# Design review: an antibody Fv against a Pseudomonas FimD/PapC domain

The starting design is an antibody Fv that sits across strands and loops of a FimD/PapC C-terminal domain-containing protein from Pseudomonas.

Target: MVKAGFSARKVQRLVITARNSDGEPLPFGAQVSDATGKPLGIVGQAGQFMLGTTHNIQILHVRWGEKPAEQCQLHLDADSQPEEQGYQIRESACL

Starting design: VH: EVQLEQSGAELMKPGASVKISCKATGYTSTYNPMEWIKQRPGHSLEWIGEIYPSSGATYYNEKVKGKVTFTADASSNTAYMQLSSLTSEDSAVYYCARNQNGLAYWGQGTTLTVSS VL: DIELTQSPATLSVTPGDSVSLSCRASQSVDVSLHWYQQKSHESPRLLIKYVKYSASGIPSRFSGSGSGTDFTLSINSVETEDFGVYFCQQRVKRPRTFGGGTKLDIK

Predicted starting complex, target first:
């Protein structure tokens, strides 16, 4: 018998444009990780990065320096708009 | 800064239809939804639903099924809410609001009075 | 639908008092819980997002805490401009329901 549970979780592909509290794009090269510190990606041009997730909500840590002002958190609610070209596209403020 | 300007107050008769507009100015992303909220006198805020201007996708509170229709014109940054078959239960202030890590931007409200 | 229950319904205080407003969800909303203030004849304004993060321009005397199903908005040293109605909202699921509100009145 199968000893482990199984479930099929749809991976949601997101393209996120991240901005600071002043509305400016986050710095190119900022590192994106999950709450445990696992690397998930790098912020590209215009504050944009991509990720896949199976969670309805996820907190991401974004870091581009050692100072508290060079870090922030993104909150992702997976129930945003329907996919376009296989991706959910959203803009989010990094807190 | 984002500002949401709603159309003016409406005085309507039962059975009529009305269309309320909400125009966004300033920077705003069409990938974030415009949401609509109802507030009757003496009642809490009631989420009516939302529209994503980029895709045209809409989501409605089941309680307003058949009552409300959302549309949007992305080129003019304007969202619309139409209410049909008006009754006195529809008398309320209606707000549009924009989600950006919560409802950070609110219109000034549109008062709808349905008088028999 | 996720029901949010706010208590108390009305809270009468003197300026300078510190208060706590409760919001309880009928099921877990994780950290997707936001607080709004509505003063008389005004639109609501966002106070606290994702349980604990202040919205732009919100005084530091406002703070939030909680997770899952139990949440608190705290106001340290209430000022006269703070009187009004406070609403919580969950955004984990559609419909994005609000609580019934807590009215903060002058004693």
């Amino acid at each position: 018998m199968v000893k482990a549970g199984f479930s099929a979780r749809k991976v949601q592909r997101l393209v996120i444009t991240a901005r600071n509290s002043d509305g400016e794009p986050l710095p190119f090269g900022a590192q994106v990780s999950d709450a445990t510190g696992k690397p998930l990606g790098i912020v590209g041009q215009a504050g944009q990065f991509m990720l896949g997730t199976t969670h309805n909500i996820q907190i991401l840590h974004v870091r581009w320096g050692e100072k508290p002002a060079e870090q922030c958190q993104l909150h992702l609610d997976a129930d945003s708009q329907p996919e376009e070209q296989g991706y959910q596209i959203r803009e989010s403020a990094c807190l | 800064e984002v500002q949401l300007e709603q159309s003016g107050a409406e005085l309507m008769k039962p059975g009529a239809s009305v269309k309320i507009s909400c125009k966004a100015t300033g920077y705003t992303s069409t990938y974030n939804p415009m949401e609509w909220i109802k507030q009757r006198p003496g009642h809490s805020l009631e989420w009516i639903g939302e529209i994503y201007p980029s895709s045209g996708a809409t989501y409605y509170n089941e309680k307003v099924k058949g009552k409300v229709t959302f549309t949007a014109d992305a080129s003019s940054n304007t969202a619309y809410m139409q209410l049909s078959s008006l009754t006195s239960e529809d008398s309320a202030v209606y707000y549009c609001a924009r989600n950006q890590n919560g409802l950070a931007y609110w219109g000034q409200g549109t008062t709808l009075t349905v008088s028999s | 639908d996720i029901e949010l229950t706010q208590s108390p319904a009305t809270l009468s205080v003197t300026p300078g008092d510190s208060v706590s407003l409760s919001c309880r969800a009928s099921q877990s909303v994780d950290v997707s819980l936001h607080w709004y203030q509505q003063k008389s004849h005004e639109s609501p304004r966002l106070l606290i997002k994702y349980v604990k993060y202040s919205a732009s321009g919100i005084p530091s005397r406002f703070s939030g805490s909680g997770s899952g199903t139990d949440f608190t908005l705290s106001i340290n040293s209430v000022e006269t401009e703070d009187f009004g109605v406070y609403f919580c909202q969950q955004r984990v699921k559609r419909p994005r329901t609000f609580g019934g509100g807590t009215k903060l009145d002058i004693k």

Numbering is sequential along each chain. Binder residues are marked VH or VL, and unmarked residues belong to the target.

VH Tyr27 hydrogen-bonds to Arg19 and Glu91, CDR-H2 rests against Gln81 and Pro82, and VH Asn101 bonds to Ser92 and the Ala93 backbone. VL Tyr50 and VL Tyr53 cover His75, while VL Arg96 forms a salt bridge with Asp79.

All structures and effects described here are computed predictions, not measurements.

## 1. VH Gln100 to Asp

Changing VH Gln100 to Asp is expected to improve binding greatly. The CDR-H3 glutamine has no steady partner, whereas aspartate forms a salt bridge with Arg19. Pairing that positive charge probably explains the gain. This variant becomes the parent sequence, the base for further changes.

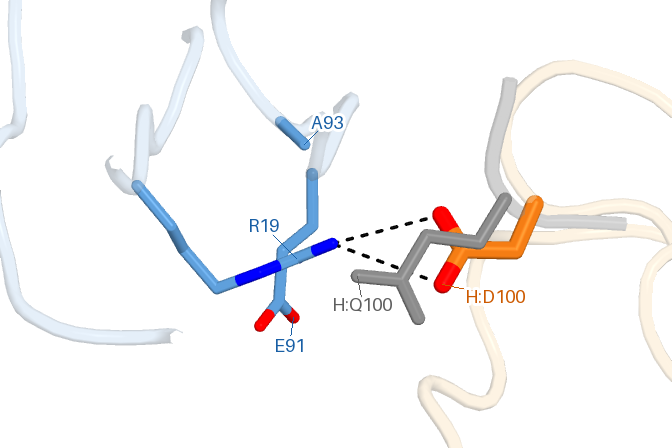
VH Gln100 to Asp near Arg19, Glu91 and Ala93, with the old side chain gray, the new one orange and target residues blue. These views use one predicted model apiece and draw its polar contacts as dashes; only those that persist from model to model count as bonds in the text.

## 2. VL Tyr53 to His

With VL Tyr53 changed to His, the Fv is predicted to bind about as tightly as the parent sequence. The CDR-L2 tyrosine hydrogen-bonds to Gln73 and lies against His75 and Leu95. Histidine keeps only the Leu95 contact, suggesting that an aromatic ring there may be enough. The change is not kept.

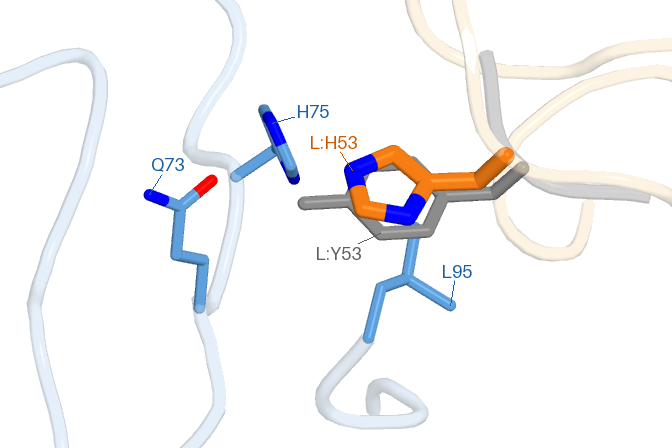
VL Tyr53 to His, with Gln73, His75 and Leu95.

## 3. VH Thr30 to Ile, VL Val92 to Asn, VL Lys93 to Arg

This variant's engagement with the target likely intensifies. In CDR-L3, valine only grazes Gln58, while the asparagine amide hydrogen-bonds to it. VL Arg93 brushes Asp79 as lysine does, and VH position 30 has no steady contact either way.

Elsewhere, VH Tyr52 gains a bond to Gln81, though VL Val31 leaves Ile59 and VL Arg94 loses a backbone bond to Asp79. The new hydrogen bonds may help, but no change is isolated. All three are carried forward.

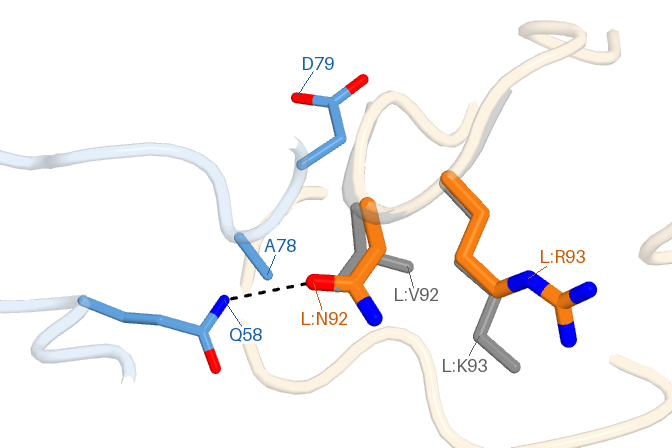
VL Val92 to Asn and VL Lys93 to Arg, with Gln58, Ala78 and Asp79.

## 4. VH Ser29 to Tyr, VH Asn101 to Val, VL Tyr53 to Arg

Together these changes are likely a major setback. The original side chains hydrogen-bond to Glu91, Ser92, the Ala93 backbone and Gln73. The variant cannot be placed reliably on the target, so its contacts are unknown. Disturbing three loops at once may remove too much support. The parent sequence stays.

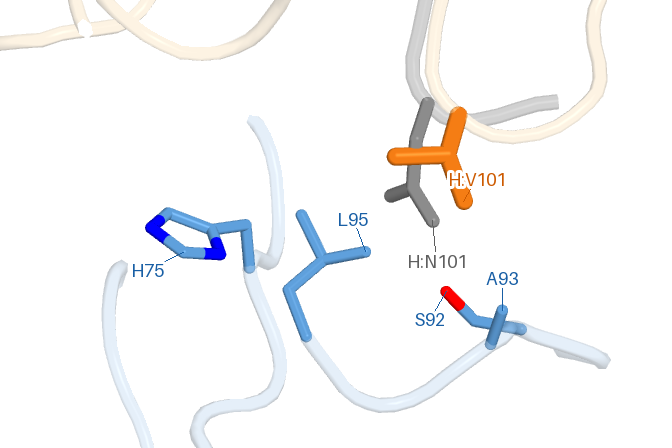
VH Asn101 to Val, laid onto the parent's pose, with His75, Ser92, Ala93 and Leu95.

## 5. VH Asp100 to Ser, VL Asp30 to Leu

With this pair, binding is expected to decrease relative to the parent sequence. Serine gives up the Arg19 salt bridge, while leucine in CDR-L1 rests against Gln58 as aspartate does. VH Tyr52 also loses its Gln81 bond. The missing charge pair is the likeliest cause, and neither change is kept.

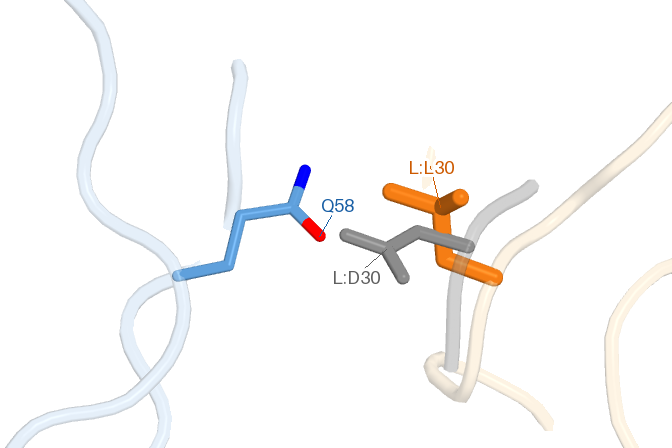
VL Asp30 to Leu beside Gln58.

## 6. VH Asp100 to Glu, VL Ser32 to Thr

These changes are expected to weaken binding. Glutamate retains the charge yet fails to hold Arg19, which suggests that side-chain length matters too. Threonine, like serine, only skims Asp77, and also brushes Gln58. The bond from VH Tyr52 to Gln81 is lost again. Both changes are dropped.

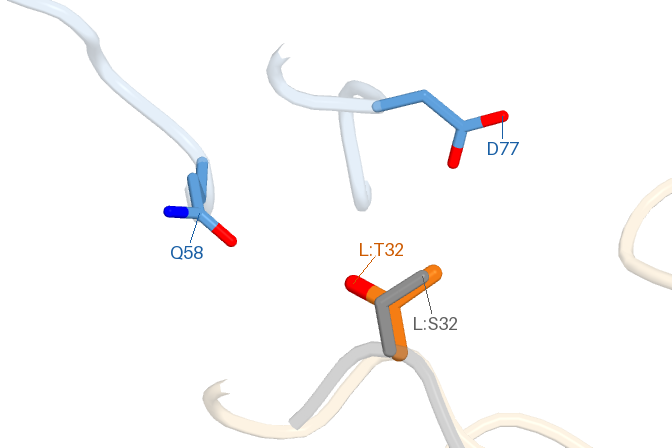
VL Ser32 to Thr, with Gln58 and Asp77.

## 7. VL Tyr53 to Leu

Changing VL Tyr53 to Leu gives a predicted binder far looser than the parent sequence. Leucine loses the Gln73 bond and scarcely reaches His75 or Leu95. VH bonds to Gln81, Glu84 and Ala93 also disappear, although VL Arg91 gains a salt bridge with Asp77. Since histidine is tolerated, this patch seems to need a flat ring more than hydrophobicity alone. Tyrosine stays.

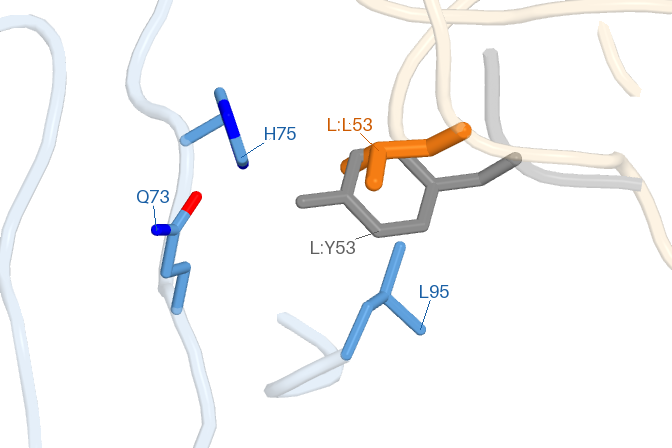
VL Tyr53 to Leu, with Gln73, His75 and Leu95.

## 8. VH Asn101 to Ser, VL Arg96 to Tyr

This variant's engagement likely fades. Serine appears too short to reproduce asparagine's bonds to Ser92 and the Ala93 backbone, and neutral tyrosine gives up the Asp79 salt bridge. New hydrogen bonds elsewhere, to Glu84, His75 and Asp79, apparently do not compensate. Either change could be responsible, and neither is kept.

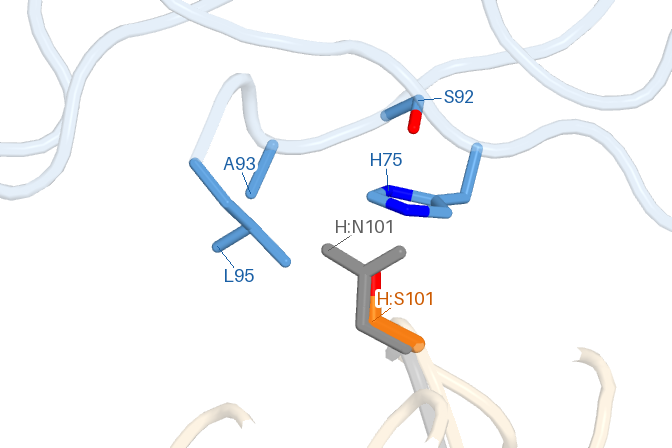
VH Asn101 to Ser, with His75, Ser92, Ala93 and Leu95.

## 9. VH Tyr31 to His, VH Asn32 to Ile

This CDR-H1 pair is likely an improvement. Histidine preserves tyrosine's packing against Ile89 and adds a hydrogen bond to the acidic Glu84. Isoleucine settles against Glu91, which asparagine hardly reaches. Together these gains plausibly outweigh the loss of VH Ser29's packing against Glu91 and VH Tyr52's bond to Gln81. Both changes enter the parent sequence.

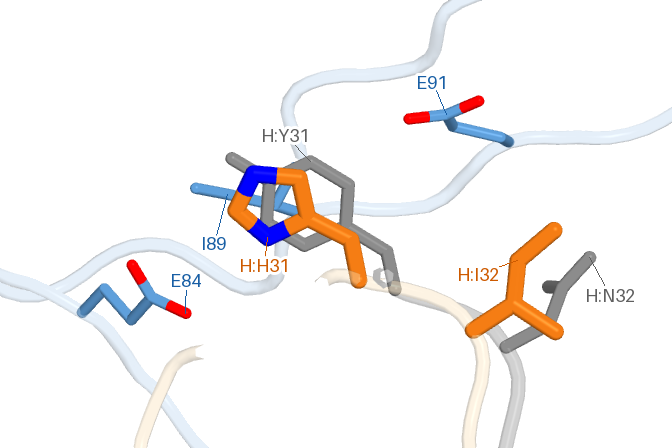
VH Tyr31 to His and VH Asn32 to Ile, with Glu84, Ile89 and Glu91.

## 10. VH Asn101 to Ser, VL Arg93 to Gly

Here binding is expected to fall below that of the parent sequence. Serine loses the Ala93 backbone bond and the Leu95 packing, and glycine removes a glancing contact with Asp79. A second decline with this serine points toward VH position 101, though neither step isolates it. The parent sequence stands.

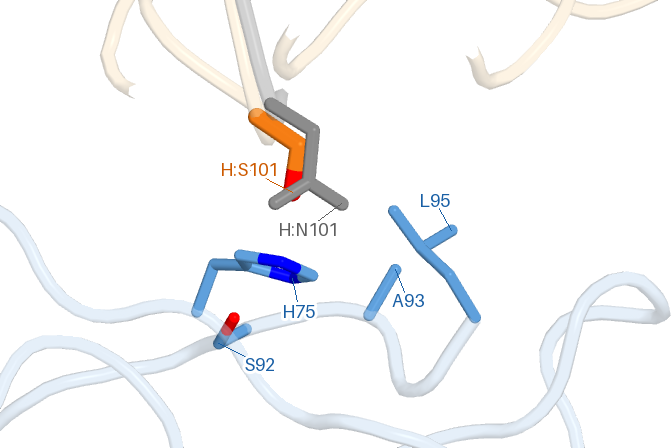
VH Asn101 to Ser beside His75, Ser92, Ala93 and Leu95.

## 11. VL Tyr50 to Asn, VL Arg91 to Ser

These changes are expected to weaken binding. The tyrosine spans His75 and Leu95 and hydrogen-bonds to Asp77, whereas the smaller asparagine keeps only Leu95. Serine makes its own bond to Asp77, which arginine merely grazes. That seems insufficient to offset losing the ring and the bond from VH His31 to Glu84. Neither change is kept.

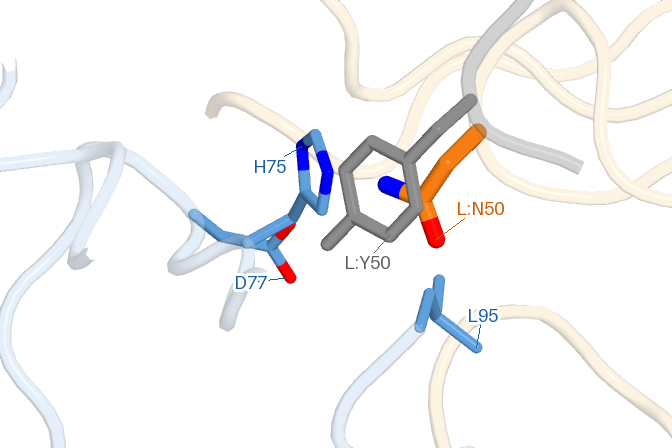
VL Tyr50 to Asn, with His75, Asp77 and Leu95.

## 12. VL Asp30 to Glu, VL Arg96 to Ser

The resulting Fv is predicted to bind more tightly than the parent sequence. Glutamate, like aspartate, only brushes Gln58. Serine gives up the Asp79 salt bridge, and VL Arg94 loses its own, though VL Arg93 pairs with Asp79 in this variant.

Meanwhile, VL Asn92 gains a backbone bond with Ala78, VL Tyr50 packs against Asp77, and VH Ser55 meets Glu84. The changed residues' contacts do not explain the gain, but the interface may settle better around them. Both changes are carried forward.

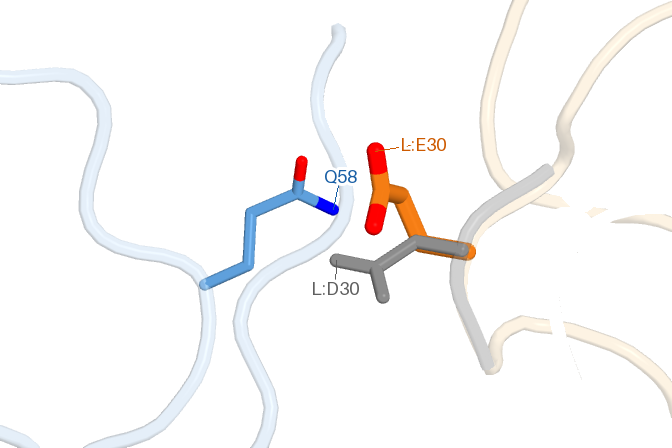
VL Asp30 to Glu beside Gln58.

## 13. VH Asn101 to Gly

With VH Asn101 changed to Gly, engagement likely fades sharply. The Ala93 backbone bond and Leu95 packing vanish, and packing against Glu84 and Ala78 is lost elsewhere. This single change suggests that asparagine anchors CDR-H3, and glycine's flexibility may add to the cost. Asparagine stays.

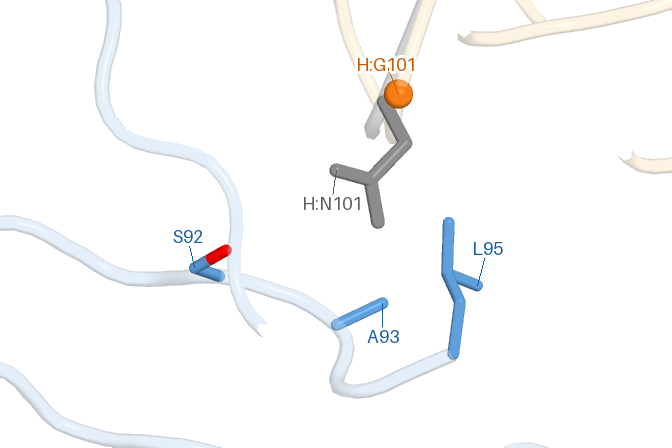
VH Asn101 to Gly, with Ser92, Ala93 and Leu95.

## 14. VH Ser55 to Leu, VH Asn101 to Leu, VL Arg93 to His

This combination is likely a large setback. It replaces residues that touch Glu84, bond to the Ala93 backbone and pair with Asp79. No dependable binding arrangement emerges, so the cause is uncertain, although a leucine side chain cannot hydrogen-bond as asparagine does. All three changes are dropped.

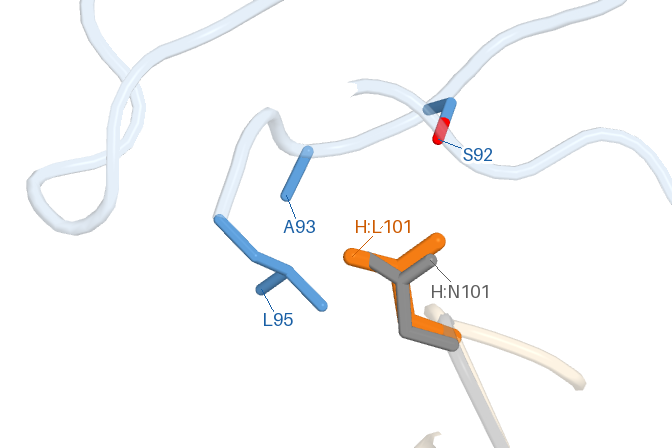
VH Asn101 to Leu, laid onto the parent's pose, with Ser92, Ala93 and Leu95.

## 15. VH Ser54 to Tyr, VL Asn92 to Lys

With these changes, binding is expected to decrease. In CDR-H2, tyrosine replaces serine's hydrogen bond to Glu84 with simple packing. Lysine still lies against Ala78 but loses asparagine's bonds to Gln58 and the backbones of Ala78 and Asp79. Both sites seem to suit compact polar residues, and the parent sequence stays.

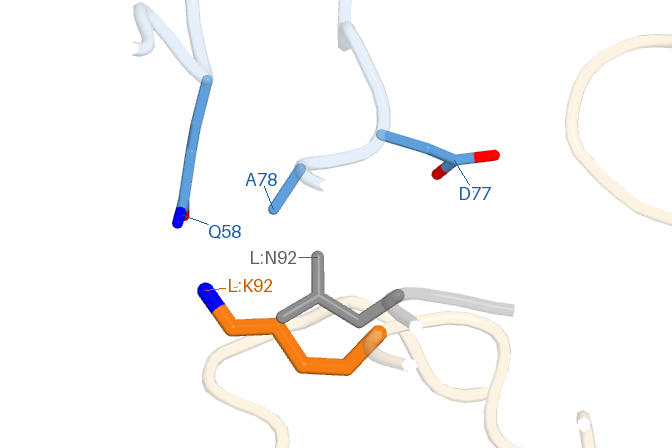
VL Asn92 to Lys, with Gln58, Asp77 and Ala78.

## 16. VL Tyr53 to Pro, VL Arg91 to Lys

This pair is expected to weaken binding greatly. Proline abandons Gln73 and His75 and hardly reaches Leu95. Lysine gains an Asp79 salt bridge and an Ala78 backbone bond, while VL Asn92 loses such a bond and VH contacts with Glu84 thin out. As with leucine, the missing aromatic ring is the probable cause. Neither change is kept.

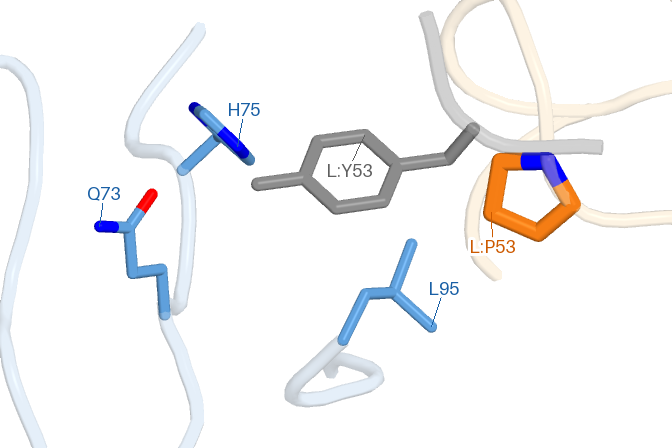
VL Tyr53 to Pro, with Gln73, His75 and Leu95.

## 17. VH Asn101 to Gln, VL Asn92 to Leu

This variant is modelled as a looser binder than the parent sequence. The longer glutamine bonds to the backbone of Asn20 instead of Ala93. Leucine packs against Asp77 and Ala78 and keeps a backbone bond with Ala78, but loses those to Gln58 and Asp79. Bonds from CDR-H1 to Glu91 also go. The disrupted polar network probably accounts for the decline, and both changes are dropped.

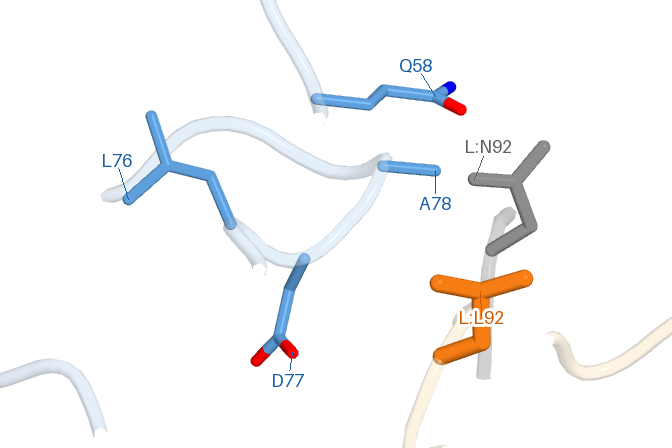
VL Asn92 to Leu, with Gln58, Leu76, Asp77 and Ala78.

## The final design and what the target wants

The best design comes from step 12 and is predicted to bind far better than the start, with a confidently modelled interface. It carries VH Ile30, VH His31, VH Ile32, VH Asp100, VL Glu30, VL Asn92, VL Arg93 and VL Ser96.

Final design: VH: EVQLEQSGAELMKPGASVKISCKATGYTSIHIPMEWIKQRPGHSLEWIGEIYPSSGATYYNEKVKGKVTFTADASSNTAYMQLSSLTSEDSAVYYCARNDNGLAYWGQGTTLTVSS VL: DIELTQSPATLSVTPGDSVSLSCRASQSVEVSLHWYQQKSHESPRLLIKYVKYSASGIPSRFSGSGSGTDFTLSINSVETEDFGVYFCQQRNRRPSTFGGGTKLDIK

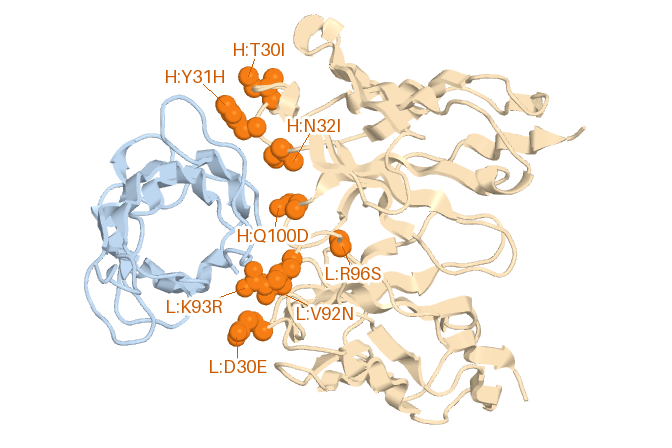
The final complex, with the target pale blue, the binder pale orange and side chains that differ from the start as orange spheres.

The predictions most clearly favor three features, each supported by single changes: VH Asp100 as a short acid facing Arg19, VH Asn101 as a short amide against the Ala93 backbone, and an aromatic ring at VL position 53 beside Leu95.

With less certainty, combined changes favor VL Tyr50 across His75 and Asp77, VL Asn92 bonding to Gln58 and the Ala78 loop, VH Ile32 against Glu91, and hydrogen-bond donors for Glu84 such as VH His31 and VH Ser54. Asp79 retains a basic partner in CDR-L3, but it need not sit at VL position 96.

The predictions argue against resizing VH Asp100 or VH Asn101, removing the CDR-L2 rings, or trading compact hydrogen-bonding side chains for bulkier ones.